The target is a response regulator from Burkholderiales.

Target sequence: MISSILVVDDSKSSRKINLAMVRELTGENVTCLEADSGEVALDILGSQRVDVVLLDLTMPGISGFDVLAQMRSKHLHGRVIVVSADIQRLAKERVASLGATGFIEKPIKIEALRAMLTQLGAIHE

Starting minibinder sequence: SRIPEEVVEALIEEIESDPDFDIERLRRWAEELGQFPAFRESYDEFMREARRLGRRVRFRRLPRRERRRLRRLLRRLMQ

Predicted structure:
């Protein structure tokens, strides 16, 4: 059962909007966490169990690609849904090769997020 | 449900704190916020304002009256 979701985005407005979407879809059954950088995200992932990560790719410093790579190399727990404004075939292939569970193009359509969260067992129909 | 207050506060803070804030970001926010049922009543007004301001206009370069107008619009989203 999915009990926690981490939202990672360096833009406060984007992060809060994404968090609001997750809360709208999951209700009070899921604990929502936030990270405003890849470094904070990795600190959280290394210190506690997170079931799902909603991960922005384009962050200054440690990028979403770097977060994925480090989760893989460090065997950190969490299934990753990647969110990206600029979808490119190579970017989708790269995140998949790094172990991402899913990919959603920005702007996030709430029904696409619903479908992903349903598939992962974070919400039920 | 309503647009959470923390979302609107984050939008206002970003507009006011970023010297290089690009009005195009306002359009992207409007598209995302339009997916919340509580926001739909104001969505058309918000989108109209985003389009009217244009993509090249930075918030700090707007006339004082336009900056006040935009702030009032954003604060209405909390109601």
């Amino acid at each position: 059962m999915i009990s926690s979701i981490l939202v990672v985005d360096d833009s406060k407005s984007s992060r809060k909007i994404n968090l609001a979407m997750v809360r709208e879809l999951t209700g009070e059954n899921v604990t929502c966490l936030e990270a405003d950088s890849g470094e904070v995200a990795l600190d959280i992932l290394g210190s506690q169990r997170v079931d799902v990560v909603l991960l922005d790719l384009t962050m200054p410093g440690i990028s979403g690609f770097d977060v994925l790579a480090q989760m893989r190399s460090k065997h950190l727990h969490g299934r990753v849904i990647v969110v990206s404004a600029d979808i490119q075939r190579l970017a989708k292939e790269r995140v998949a090769s790094l172990g991402a569970t899913g990919f959603i193009e920005k702007p996030i359509k709430i029904e696409a997020l619903r479908a992903m969260l349903t598939q992962l067992g974070a919400i039920h129909e | 449900s309503r647009i959470p207050e923390e979302v609107v506060e984050a939008l206002i803070e970003e507009i006011e704190s970023d010297p290089d804030f690009d009005i195009e970001r306002l359009r992207r926010w409007a598209e995302e916020l339009g997916q919340f049922p509580a926001f739909r009543e104001s969505y058309d007004e918000f989108m109209r304002e985003a389009r009217r301001l244009g993509r090249r206009v930075r918030f700090r370069r707007l006339p004082r009256r336009e900056r006040r107008r935009l702030r009032r619009l954003l604060r209405r989203l909390m109601q």

Every structure and every effect on binding described here was computed, not measured in an experiment.

## Mutant 1: Glu14 to Arg

Glu14 to Arg versus the starting design: a large predicted advantage to the starting design. Glu14, in the binder's first helix, had hydrogen-bonded to target Ser13, whereas the mutant could not be placed reliably on the target. Arginine probably lost that bond and brought positive charge toward target Lys12.

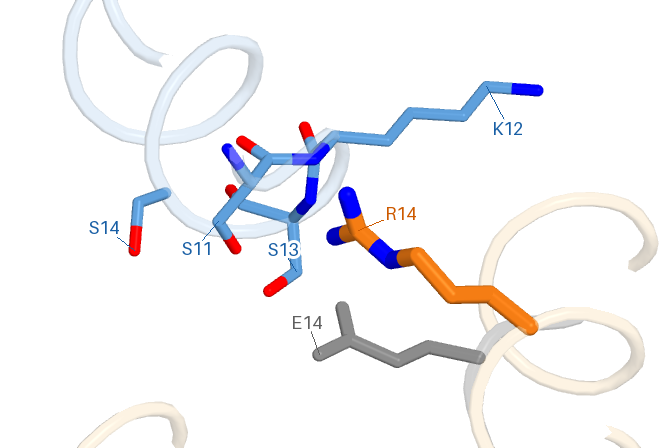
Glu14 to Arg on the earlier pose, near target Lys12 and Ser13, with the old side chain gray, the new one orange and target residues blue. Throughout, dashed lines are the polar contacts of just the one model drawn; a bond that most other predictions lack is treated as absent in the text.

## Mutant 2: Val7 to Gln

With Val7 to Gln, the modelled complex seemed far more loosely bound. This first-helix valine had rested against target Lys16 and Ile17, and no convincing arrangement survived the substitution. A longer, polar side chain likely suited neither the isoleucine nor the lysine's hydrocarbon stem.

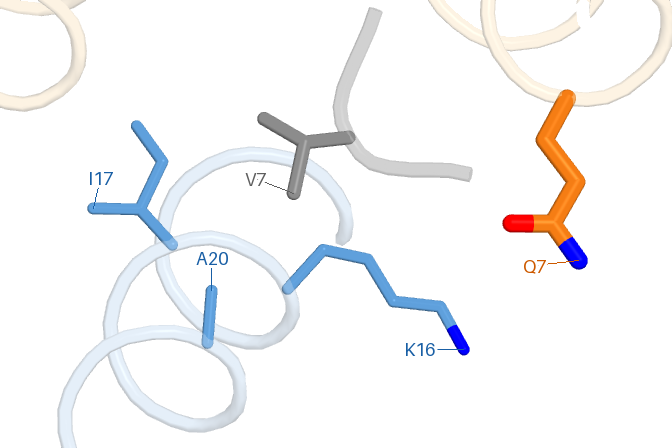
Val7 to Gln on the earlier pose, beside target Lys16, Ile17 and Ala20.

## Mutant 3: Leu11 to Ser

Leu11 to Ser: a much worse binder, by prediction. Leu11, one helical turn beyond Val7, had leaned on target Ser13; with serine, the binding mode became uncertain. Serine offers little nonpolar surface and favors helices less, and either property may have mattered.

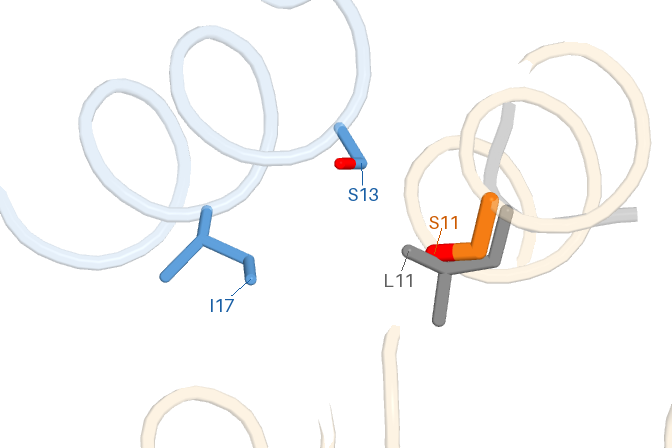
Leu11 to Ser, beside target Ser13 and Ile17.

## Mutant 4: Pro4 to Lys, Val7 to Ile, Glu32 to Phe

My read on Pro4 to Lys, Val7 to Ile and Glu32 to Phe: a large loss in predicted affinity. Pro4, in the binder's opening loop, had touched target Ala20, Val7 had met target Lys16 and Ile17, and second-helix Glu32 had lain against target Ile17 and Pro107. No dependable complex emerged, and the blame could not be divided among the three.

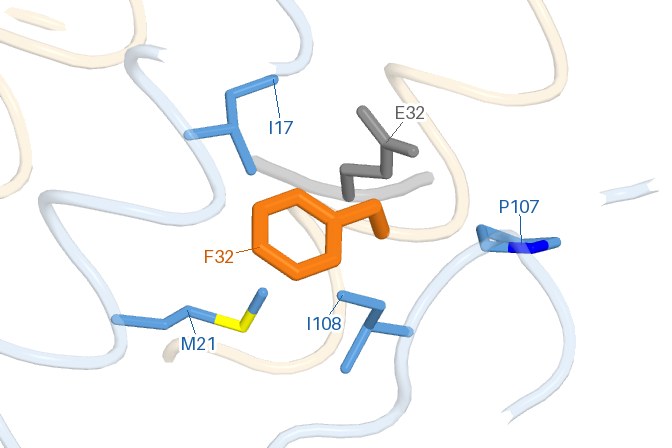
Glu32 to Phe, among target Ile17, Met21, Pro107 and Ile108.

## Mutant 5: Trp29 to Tyr

Following Trp29 to Tyr, the binder was predicted to bind more strongly. This second-helix position kept its contacts with target Ser13 and Ile17, while adding contact with Ser14 and a hydrogen bond to Ser11. A slimmer ring with a polar tip plausibly suited a patch where serines border an isoleucine.

Elsewhere, binder Glu31 reached target Pro107, the backbone of binder Ala10 hydrogen-bonded to target Ser13, and binder Glu32 bonded to the backbone of target Ile108. This was the first substitution kept, giving a new best design so far.

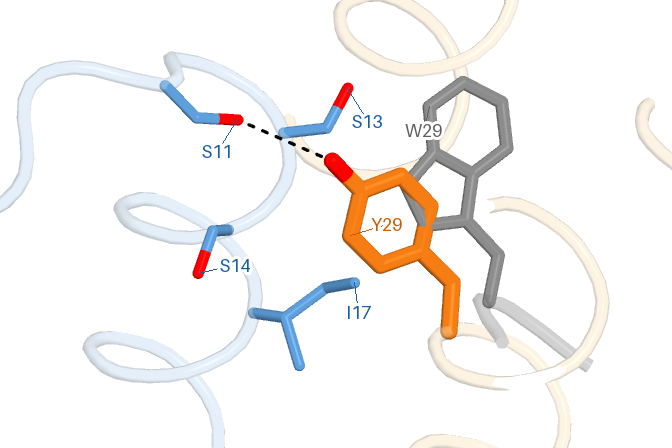
Trp29 to Tyr, beside target Ser11, Ser13, Ser14 and Ile17.

## Mutant 6: Glu13 to Arg, Arg28 to Lys

Relative to the best design so far, Glu13 to Arg with Arg28 to Lys was expected to bind worse. First-helix Glu13 had formed a salt bridge with target Lys12, and arginine put a like charge there instead. Binder position 28 only grazed target Pro107 with either residue, while binder Glu32 lost its packing against target Ile108. Repulsion seemed the likelier cause, though it was not isolated.

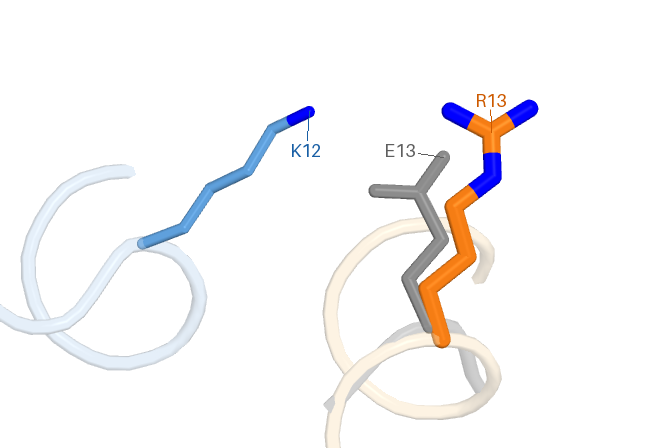
Glu13 to Arg, beside target Lys12.

## Mutant 7: Met47 to Glu

Met47 to Glu versus the best design so far: a predicted tie. Neither residue at this third-helix position made lasting contact with the target. Binder Glu32 again lost its packing against target Ile108, suggesting that this contact mattered little. Met47 was retained.

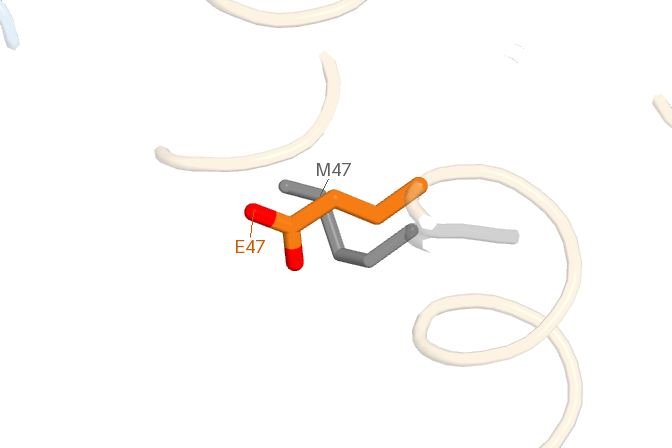
Met47 to Glu, with no target residue near enough to draw.

## Mutant 8: Val7 to Trp, Ala10 to Glu, Leu11 to Ser

With Val7 to Trp, Ala10 to Glu and Leu11 to Ser, the computed complex seemed far looser and had no trustworthy geometry. These first-helix residues had together covered target Lys12, Ser13, Lys16 and Ile17. The larger side chains may have crowded that surface, but Leu11 to Ser had already been very damaging alone.

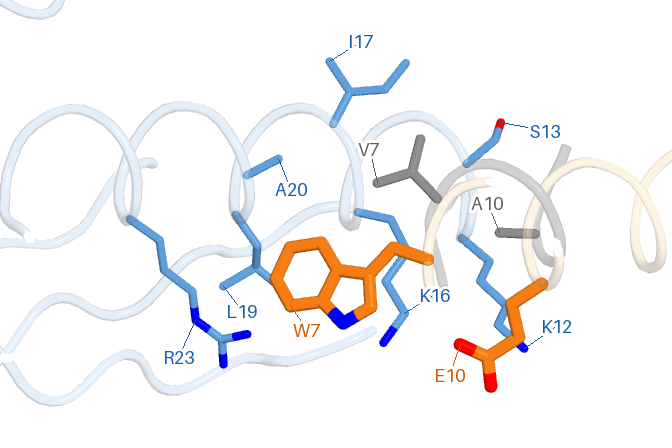
Val7 to Trp and Ala10 to Glu, facing target Lys12, Ser13, Lys16, Ile17 and Ala20.

## Mutant 9: Glu6 to Arg, Phe36 to Met

Glu6 to Arg with Phe36 to Met: a far worse predicted binder. First-helix Glu6 had formed salt bridges with target Lys16 and Arg23, and Phe36, in the loop after the second helix, had covered target Ala20, Met21 and Glu24. The mutant found no clear placement. Arginine facing positive residues was a plausible cause, though methionine's share remained unknown.

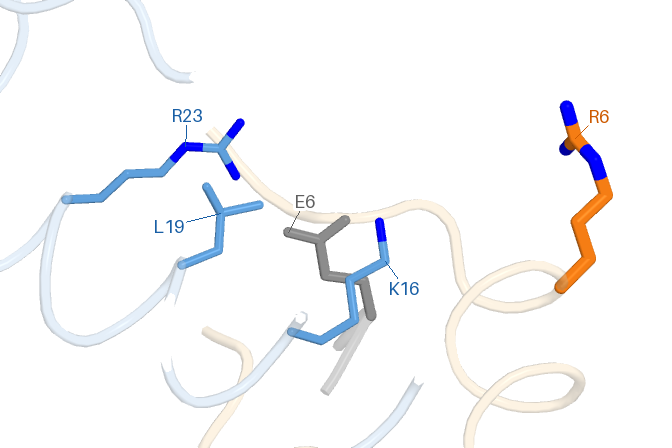
Glu6 to Arg on the earlier pose, near target Lys16, Leu19 and Arg23.

## Mutant 10: Leu11 to Val

My read on Leu11 to Val: probably no real difference in modelled affinity. Leucine's packing against target Ser13 gave way to a backbone hydrogen bond. Binder Tyr29 lost contact with target Ser14, and binder Arg28 settled against the like-charged target Lys106. Unlike serine, valine apparently supplied enough nonpolar bulk, but the tie left Leu11 in place.

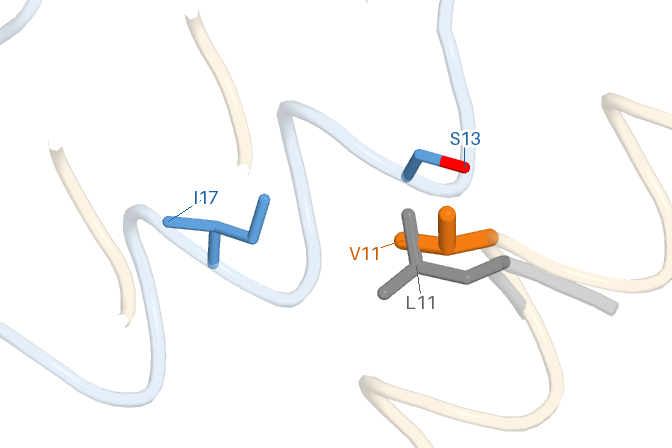
Leu11 to Val, beside target Ser13 and Ile17.

## Mutant 11: Glu14 to Arg, Arg28 to Gln

Following Glu14 to Arg and Arg28 to Gln, predicted binding was far weaker, with no reliable docking. Glu14 had hydrogen-bonded to target Ser13, while Arg28 had merely brushed target Pro107. Given the first mutant, the charge reversal at position 14 could have accounted for this by itself.

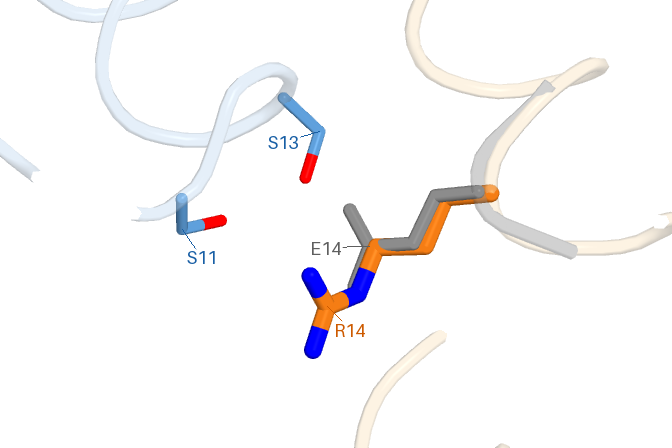
Glu14 to Arg, near target Ser11 and Ser13.

## Mutant 12: Leu33 to Tyr, Gln35 to Leu

Relative to the best design so far, Leu33 to Tyr with Gln35 to Leu was predicted to bind far worse. In the second helix, Leu33 had touched target Ile17, and Gln35 had hydrogen-bonded to the backbone of target Ile108 and Ile110. Leucine's side chain cannot make those bonds, and tyrosine may have been too large, but the uncertain structure confirmed neither idea.

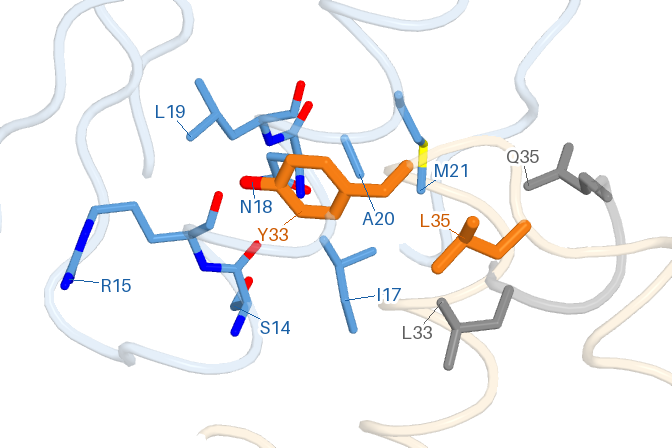
Gln35 to Leu and Leu33 to Tyr on the earlier pose, with target Ile17, Ala20 and Met21.

## Mutant 13: Leu11 to Val, Arg71 to Leu

Leu11 to Val plus Arg71 to Leu versus the best design so far: predicted advantage to the mutant. Val11 only skimmed target Ser13 and Ile17, and position 71, in the fourth helix, had no persistent target contact before or after. Binder Glu6 lost its salt bridge to target Lys16, and binder Tyr29 its contact with target Ser14.

Because valine alone had tied, Arg71 to Leu appeared to make the difference, at least alongside Val11. The contacts did not explain why. Both substitutions were carried forward.

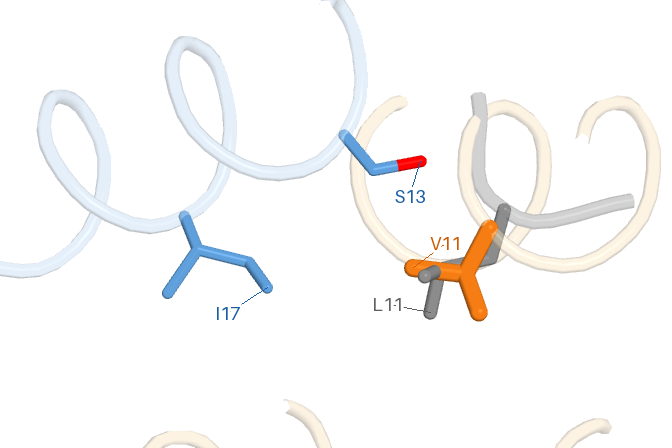
Leu11 to Val, with target Ser13 and Ile17.

## Mutant 14: Ile3 to Gly

With Ile3 to Gly, the modelled complex seemed much more loosely bound. Ile3, in the opening loop, had no regular target contact, so lost contacts did not explain why the mutant lacked a credible placement. Glycine may have made the loop too flexible or removed packing within the binder.

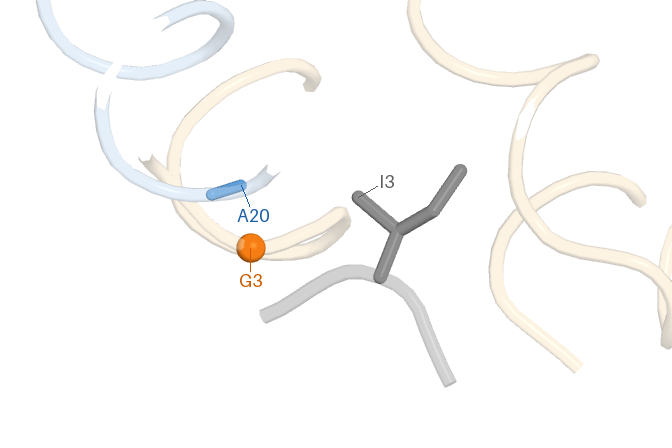
Ile3 to Gly on the earlier pose, near target Ala20.

## Mutant 15: Phe36 to Leu

Phe36 to Leu: essentially no change in predicted binding. Leucine covered the same target residues, Ala20, Met21 and Glu24, suggesting that hydrophobic bulk sufficed without a ring. Binder Glu6 regained target Lys16 and binder Arg28 met target Pro107, while binder Ser1 and Pro4 let go of target Glu24 and Ala20, respectively. Phe36 stayed.

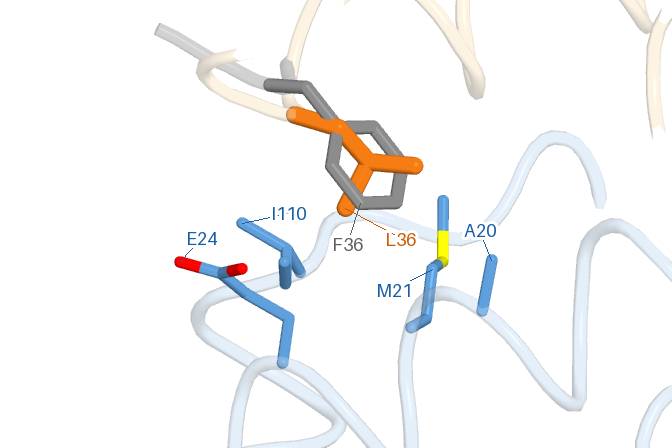
Phe36 to Leu, among target Ala20, Met21, Glu24 and Ile110.

## Mutant 16: Tyr29 to Phe

My read on Tyr29 to Phe: a large loss in computed affinity. The ring still met target Ser13 and Ile17, but removing its hydroxyl removed the hydrogen bond to target Ser11. Binder Glu14 bonded to that serine instead, and binder Phe36 lost contact with target Glu24. A ring bearing a polar group, as tyrosine and tryptophan both do, may have suited this serine-rich patch better.

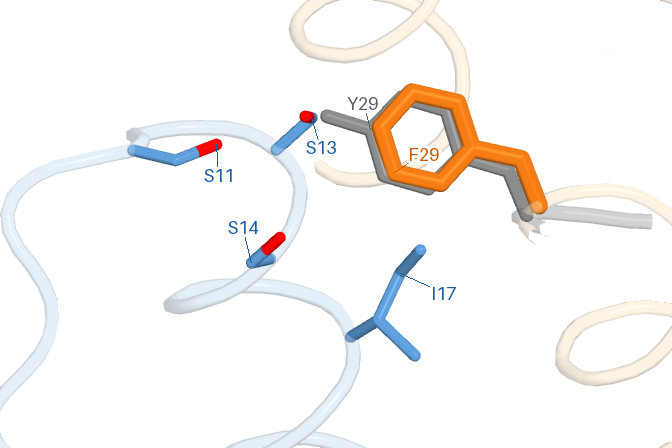
Tyr29 to Phe, beside target Ser11, Ser13, Ser14 and Ile17.

## Mutant 17: Glu31 to Leu, Glu32 to Met, Phe36 to Gly

Following Glu31 to Leu, Glu32 to Met and Phe36 to Gly, the binder was expected to bind far more weakly. Both glutamates had touched target Pro107, and Glu32 had bonded to the backbone of target Ile108. Methionine is a poor hydrogen-bond partner, and glycine has no side chain to cover target Ala20 and Met21. Any of these changes could have left the complex so poorly defined.

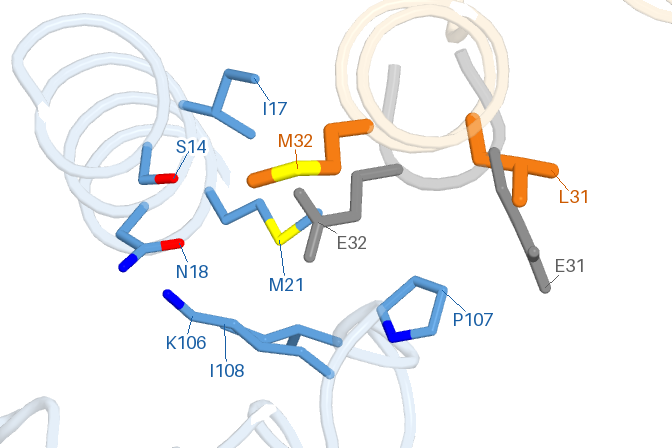
Glu32 to Met and Glu31 to Leu on the earlier pose, near target Ile17, Met21, Pro107 and Ile108.

## Mutant 18: Val7 to Ala, Ile15 to Leu, Phe21 to Val

Relative to the best design so far, Val7 to Ala, Ile15 to Leu and Phe21 to Val together were predicted to bind better, and all were kept. Ala7 preserved contact with target Lys16 and Ile17. Binder positions 15, in the first helix, and 21, in the following loop, made no sustained target contact before or after.

Target Lys16 gained a salt bridge with binder Glu6 and contact with binder Ala10. Perhaps alanine let the helix sit closer, though no substitution was isolated. Binder Ser1 and Pro4 lost their contacts, and binder Tyr29 lost its hydrogen bond to target Ser11, so that bond was apparently not indispensable.

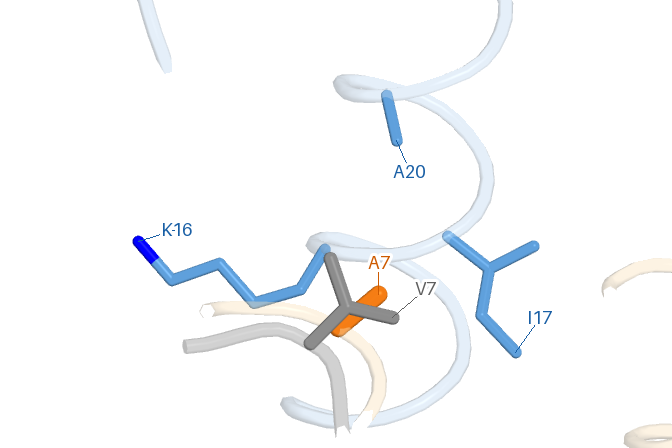
Val7 to Ala, beside target Lys16, Ile17 and Ala20.

## Mutant 19: Glu32 to Lys, Leu33 to Trp

Glu32 to Lys with Leu33 to Trp versus the best design so far: a large predicted advantage to the existing design. Both original residues had touched target Ile17, and Glu32 had also engaged target Met21, Pro107 and the Ile108 backbone. The mutant's position was unresolved. Lysine cannot accept a hydrogen bond as glutamate does, and tryptophan may have crowded the site.

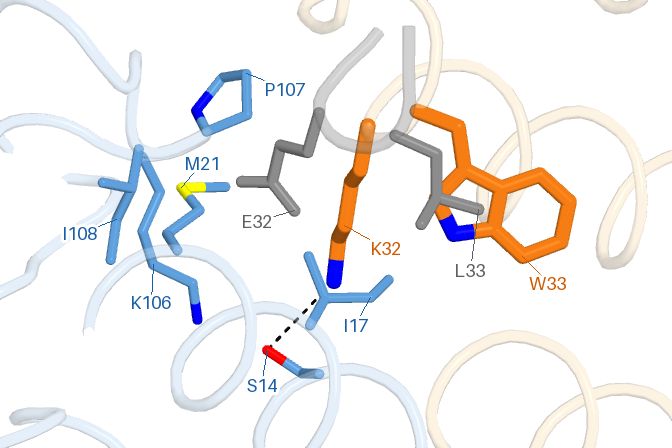
Glu32 to Lys and Leu33 to Trp, near target Ile17, Met21, Lys106, Pro107 and Ile108.

## The resulting design

The best design overall was mutant 18, predicted to bind far better than the start. It carried Val7 to Ala, Leu11 to Val, Ile15 to Leu, Phe21 to Val, Trp29 to Tyr and Arg71 to Leu.

Final sequence: SRIPEEAVEAVIEELESDPDVDIERLRRYAEELGQFPAFRESYDEFMREARRLGRRVRFRRLPRRERRRLLRLLRRLMQ

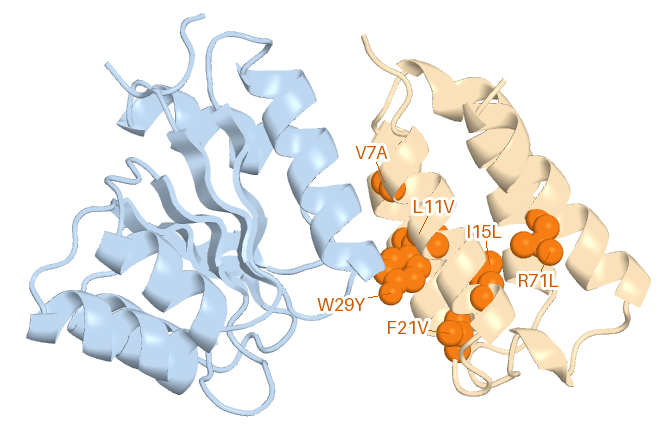
The final complex, with the target pale blue, the binder pale orange and side chains that differ from the start as orange spheres.

## What this target wants

Along the binder's first helix, the predictions favored glutamates at positions 6, 13 and 14, facing target Lys16 and Arg23, Lys12, and Ser13, respectively. Among them, they favored small nonpolar residues at 7 and 10, and valine or leucine at 11.

In and just after the second helix, they favored Tyr29 and Leu33 against target Ile17, Glu32 and Gln35 hydrogen-bonding to the target backbone at Ile108 and Ile110, and phenylalanine or leucine at 36. Support for binder positions 6, 10, 13, 32, 33 and 35 was less direct, resting on contacts and combined substitutions.

The predictions argued against positive charge in place of those glutamates, glutamine at 7, serine at 11 and phenylalanine at 29. They also disfavored glycine at 3, a reminder that a residue without target contacts is not necessarily free to change.